# Tuning a nanobody against a DUF1858 protein

The target is a DUF1858 domain-containing protein from Bacillota, and the sequence here may be just one domain of it. The nanobody's site is mostly helical, with adjoining loops, and mixes acidic, polar and nonpolar side chains.

Target sequence: MKELDLSRNLFDLVTDYPEIKTIMAEIGFAAIEKPRMLQTAGRYMTIEKGARLKKIPLSQIVAAFEAAGFTVTGGK

Starting nanobody: EVQLVESGGGLVKPGGSLRLSCAASGFTYSVYSMAWFRQAPGKEREFVSKITVNRNTEYADSVKGRFTISRDNAKNSLYLQMNSLRAEDTAVYYCARSQFYGTDLIWIWGQGTLVTVSS

Here is the predicted structure of the unmutated complex.
Amino acid sequence: MKELDLSRNLFDLVTDYPEIKTIMAEIGFAAIEKPRMLQTAGRYMTIEKGARLKKIPLSQIVAAFEAAGFTVTGGK
Amino acid sequence: EVQLVESGGGLVKPGGSLRLSCAASGFTYSVYSMAWFRQAPGKEREFVSKITVNRNTEYADSVKGRFTISRDNAKNSLYLQMNSLRAEDTAVYYCARSQFYGTDLIWIWGQGTLVTVSS
């Protein structure tokens, strides 16, 4: 079971599930593929914060991850 | 069942324009990135353009400034506006949907639509 815990930072999520990086890039977060970005800002970034910054509805991101086989937890 | 059906191909003179459409069904369209690829006779299939879930776009260098990808999530449709067409744009154009396989991104293809650019 692949779990996407929205309370965790992006770096830790990608460390546990590297495919999160590719899924996020295909949603529209292309900067995540830059290793420097992930190793620095990614330790403080969450998917919820990224959604707000990019003005992508969180529900759309959650649905994309569910389509990729993740169970999404930790929100709200 | 995933279905991608392309349309809008045809014969056009150099410098002309075409608009390709792709009708998608059998999956939740709005949560996938979508792309166009093309294959000329005797050549490998090549990337043309991609549009992400949030509508960021990418283009092959050979089509930048001439082609525009767009999506309409309400109609489950993908479009490619092709302007200033050249003979080298002659190919079968394929609509494609992203598919994750572990860390790999692969593409699920439609049947294709033929575009011929000839005098």

All structures and binding effects here are computed, not measured. Residues are numbered sequentially along each chain, not by an antibody scheme.

At the start, the binder's three loops, CDR1 to CDR3, converge on target E26: S33 hydrogen-bonds to it, K50 forms a salt bridge, and F100 and L105 rest against it. Each variant changes the binder and is compared with the baseline, the best design so far.

## V31P

What does proline do in CDR1? V31P ranks lower. V31 lies against target A63 and A64, whereas the variant has no reliable modelled placement. Proline's rigid ring may distort the loop.

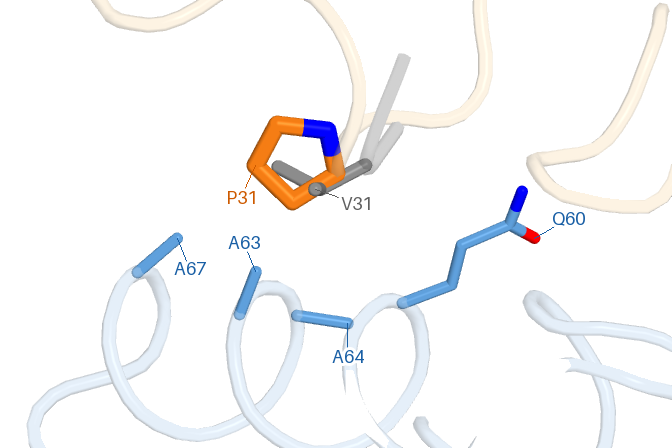
V31P, with the old side chain gray, the new one orange, and target Q60, A63, A64 and A67 blue. The close-ups each come from a single predicted structure, whose polar contacts are dashed; only those that persist from model to model count as bonds in the text.

## V53Q

Can glutamine replace valine in CDR2? V53Q is expected to be a weaker binder. V53 nestles against target I27 and Q60 and pairs its backbone with that of E26. The variant cannot be placed confidently, but a longer, polar side chain probably suits this spot poorly.

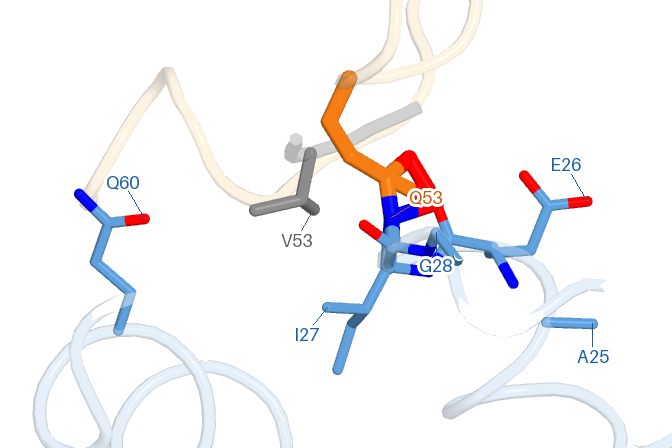
V53Q near target E26, I27 and Q60.

## S30E

How does an added acid in CDR1 fare? S30E ranks about level and is not kept. Serine only grazes target Q60, and the backbone hydrogen bond gained there with glutamate brings no apparent benefit.

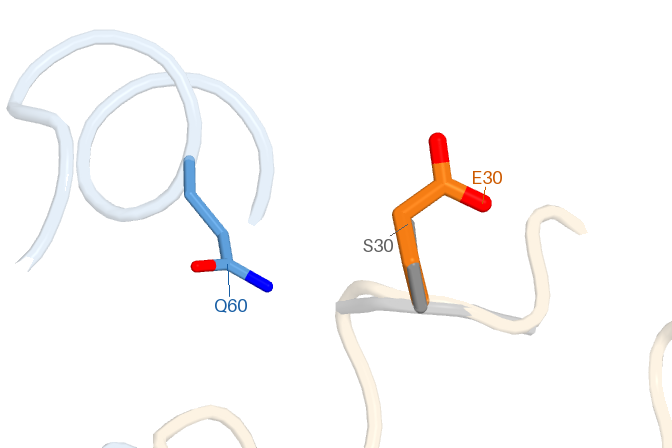
S30E beside target Q60.

## Y101R

What if a CDR3 tyrosine becomes arginine? Y101R ranks far higher and becomes the baseline. Neither residue touches the target consistently, though binder T103 gains a backbone hydrogen bond to target T22. The loop may settle differently, but direct contacts do not explain the gain.

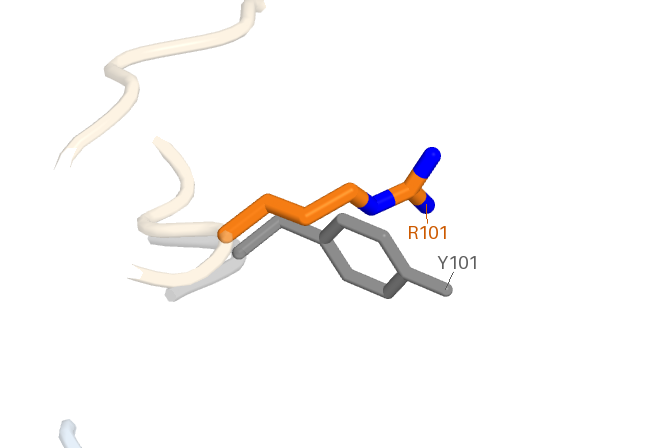
Y101R, with no target residue close enough to draw.

## T52F and F100L

What happens when CDR2 gains a ring and CDR3 gives one up? With T52F and F100L, the design is expected to be a stronger binder, and both changes carry forward. F52 keeps threonine's contacts with target E26 and G28 and adds A25, plausibly burying more surface. L100 stays on target T22 and I23, trading E26 for E19.

Elsewhere, binder N54 now leans on target I27, binder K50 stops packing against target E26, and binder N56 loses its hydrogen bond to target G28. This variant alone cannot divide the credit.

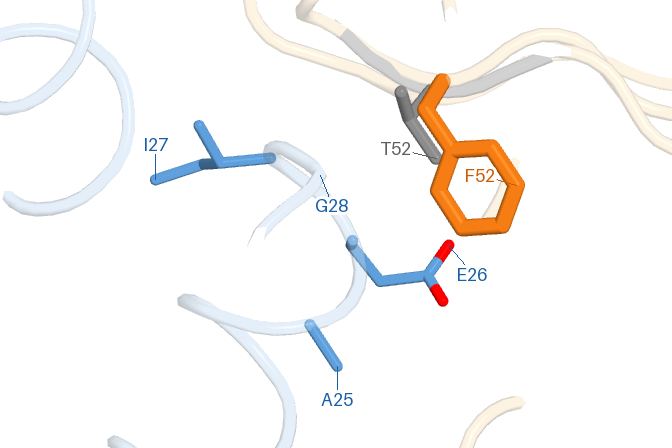
T52F near target A25, E26 and G28.

## S33T and L105V

Do conservative changes in CDR1 and CDR3 matter? Together, S33T and L105V rank far lower. T33 keeps serine's hydrogen bond to target E26 and adds one to its backbone, while the shorter V105 loses target T22. Binder K50's salt bridge and V53's backbone bond, both to target E26, disappear. That disrupted network may explain the drop, though neither change is isolated.

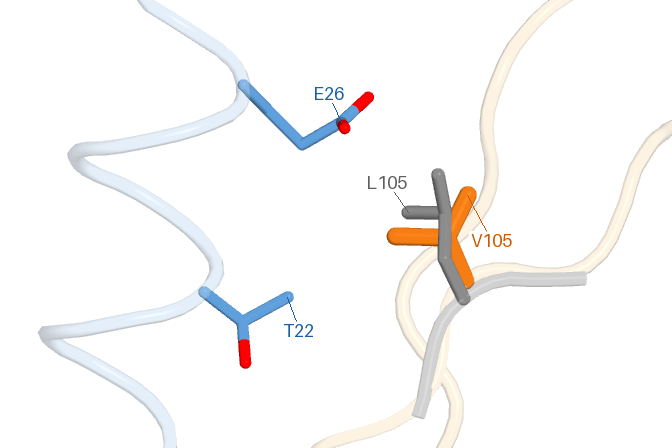
L105V beside target T22 and E26.

## V31F and V53Q

How does V53Q fare alongside V31F in CDR1? The pair is expected to make a much weaker binder. The valines cover target A63, A64, I27 and Q60, and no dependable pose emerges without them. V53Q is unfavorable alone on an earlier baseline, so the ring's share is uncertain.

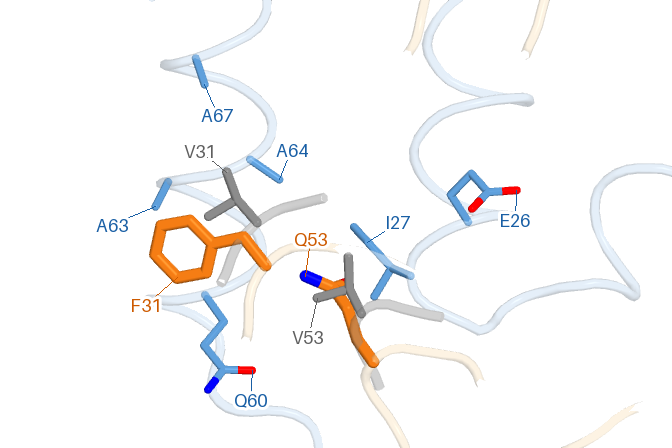
V31F and V53Q near target I27, Q60, A63 and A64.

## F52T

What if CDR2 position 52 returns to threonine? F52T ranks far lower. Contact with target A25 and G28 vanishes, leaving only E26, although binder S33 gains a bond to that residue's backbone. Since L100 stays in place, this suggests that the broad ring drives the earlier paired gain.

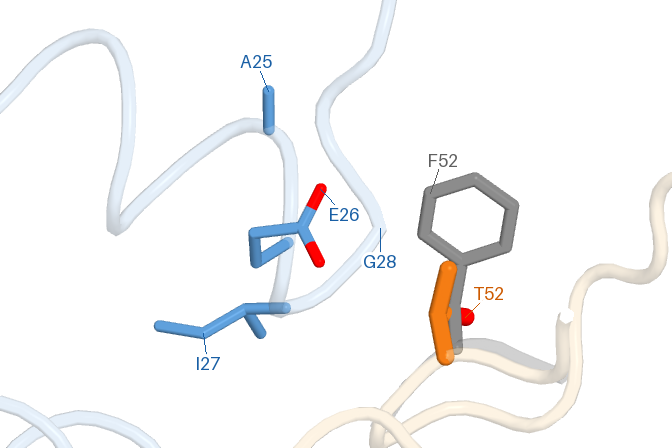
F52T near target A25, E26 and G28.

## V53F and N54V

Does a more hydrophobic CDR2 suit the site? V53F with N54V ranks far lower. F53 reaches target I61, but both changed positions lose their backbone bonds, to target E26 and I27. Binder F52 also slips off target A25 and G28. The added bulk may pry the loop away.

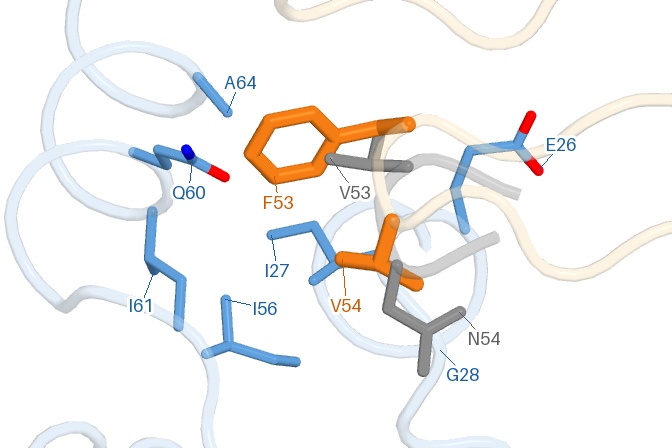
V53F and N54V near target E26, I27, I56, Q60 and I61.

## N56D

What does a negative charge do in CDR2? N56D is expected to be a stronger binder and becomes the baseline. Asparagine merely brushes target G28, whereas aspartate forms a salt bridge with target K54. The benefit probably comes from pairing charges without adding bulk.

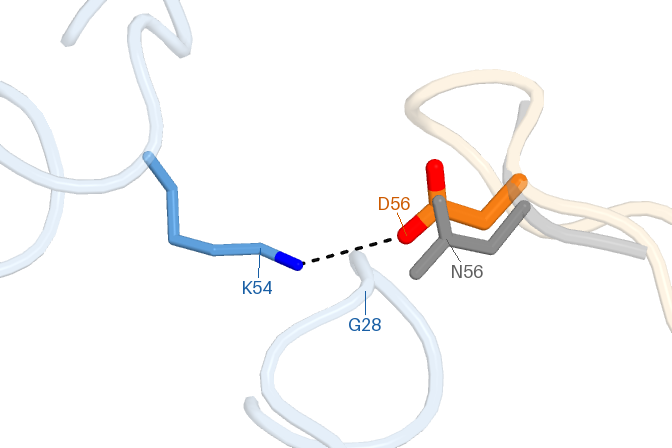
N56D with target G28 and K54.

## L100S

Can serine stand in for leucine in CDR3? L100S ranks lower. Leucine lies across target E19, T22 and I23, while serine hardly reaches the last two. A small polar group likely leaves this helical patch poorly covered.

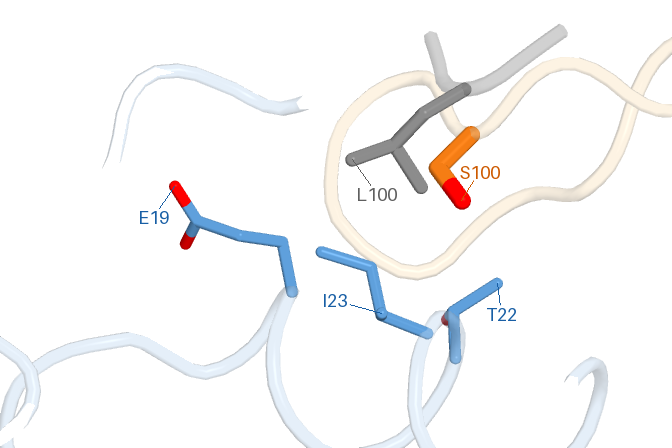
L100S near target E19, T22 and I23.

## V53L and L100F

How do larger nonpolar residues fare in CDR2 and CDR3? Combining V53L and L100F is expected to give a much weaker binder. L53 still meets target I27 and Q60 but loses the backbone bond to E26, and binder N54 stops packing against target I27. F100 swaps target E19 for E26. Crowding at position 53 is plausible, but either change could contribute.

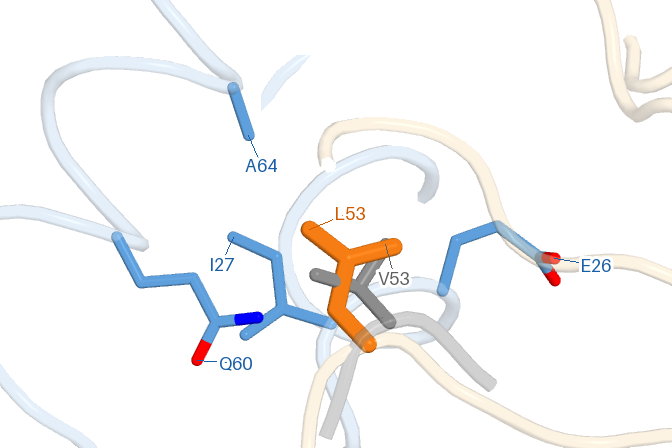
V53L near target E26, I27 and Q60.

## S33R

What about arginine in CDR1? S33R ranks far lower. Serine sits against target E26 and hydrogen-bonds to it, while the variant yields no trustworthy pose. Despite its complementary charge, arginine is probably too large for the space.

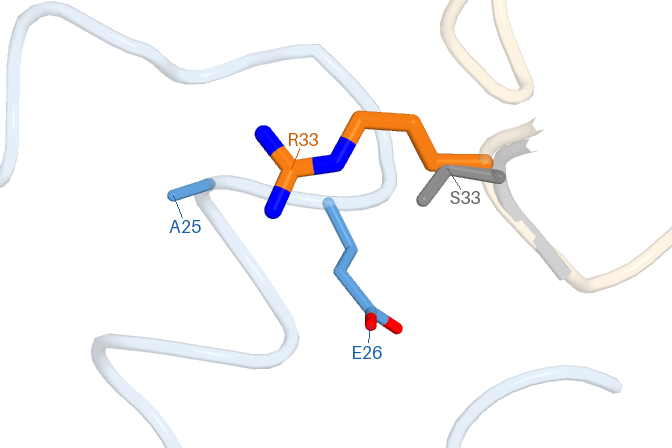
S33R beside target A25 and E26.

## V53D

Does aspartate suit CDR2 position 53? V53D is expected to be a far weaker binder. Valine fits against target I27 and Q60, whereas the variant's placement is uncertain. Burying a charge beside nonpolar I27 and acidic E26 of the target would likely be costly.

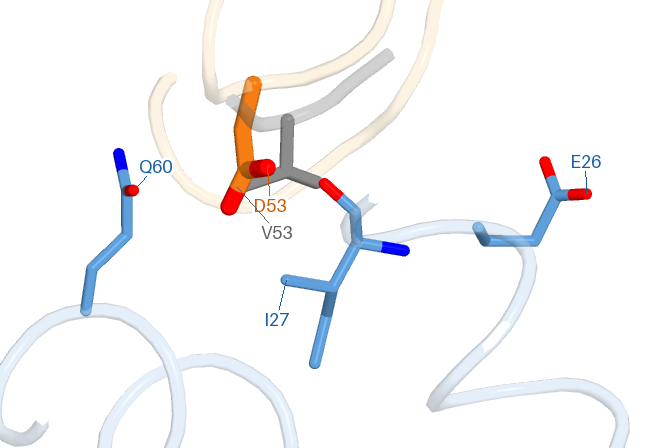
V53D laid onto the earlier design's pose, with target E26, I27 and Q60.

## N54V

What does N54V in CDR2 do alone? It ranks lower. Valine preserves asparagine's backbone bond to target I27 and its packing against I27 and I56. Binder S33 stops packing against target E26, but the contacts at position 54 do not explain the drop.

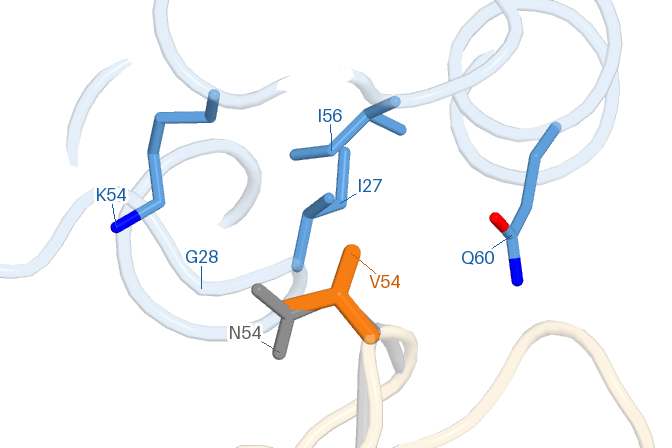
N54V near target I27, G28 and I56.

## F52R and L105H

Can polar side chains replace nonpolar ones in CDR2 and CDR3? F52R with L105H ranks far lower. R52 hydrogen-bonds to the backbone of target A25 but gives up the ring's packing on A25 and G28. H105 keeps leucine's contacts and adds bonds to target E26 and E33.

Meanwhile, binder L100 leaves target E19 and T22 for A68, and binder V53 loses its backbone bond to target Q60. The new hydrogen bonds apparently cannot offset these losses.

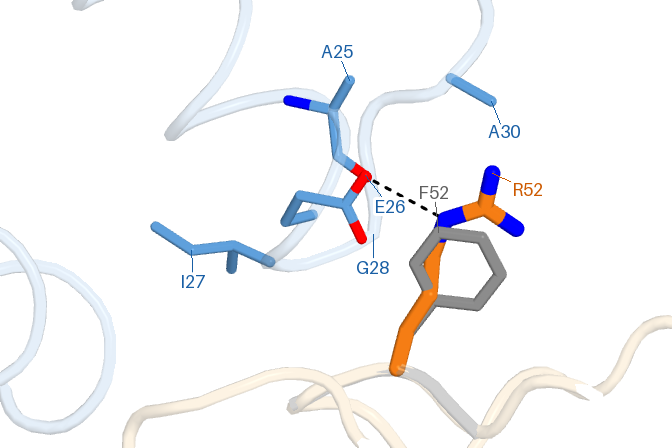
F52R near target A25, E26 and G28.

## The resulting design

The best design overall carries T52F, N56D, F100L and Y101R. It ranks far higher than the start, and its interface is predicted with confidence.

Final nanobody: EVQLVESGGGLVKPGGSLRLSCAASGFTYSVYSMAWFRQAPGKEREFVSKIFVNRDTEYADSVKGRFTISRDNAKNSLYLQMNSLRAEDTAVYYCARSQLRGTDLIWIWGQGTLVTVSS

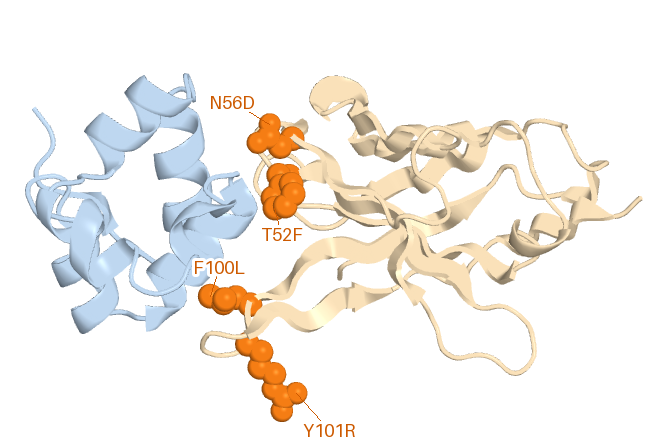
The final complex, with the target pale blue, the binder pale orange, and side chains that differ from the start as orange spheres.

## What this target wants

The predictions favor a binder that surrounds target E26 with a small hydrogen-bonding S33, a positive K50 and a nonpolar L105. In CDR2, they favor compact V53 and polar N54, whose backbones pair with target E26 and I27. Beside these, aromatic F52 covers target A25 and G28, and acidic D56 meets target K54.

On the helices, the favored design sets nonpolar V31 against target A63 and A64, and L100 against target E19, T22 and I23. Arginine is preferred to tyrosine at binder position 101, despite making no steady contact.

The predictions disfavor proline at binder position 31, arginine at 33, threonine at 52, polar or charged residues at 53, valine at 54 and serine at 100. Larger nonpolar residues at 53 also look risky, though they appear only in paired changes. Extra hydrogen bonds are not expected to help when they come at the cost of close packing or CDR2's backbone pairing.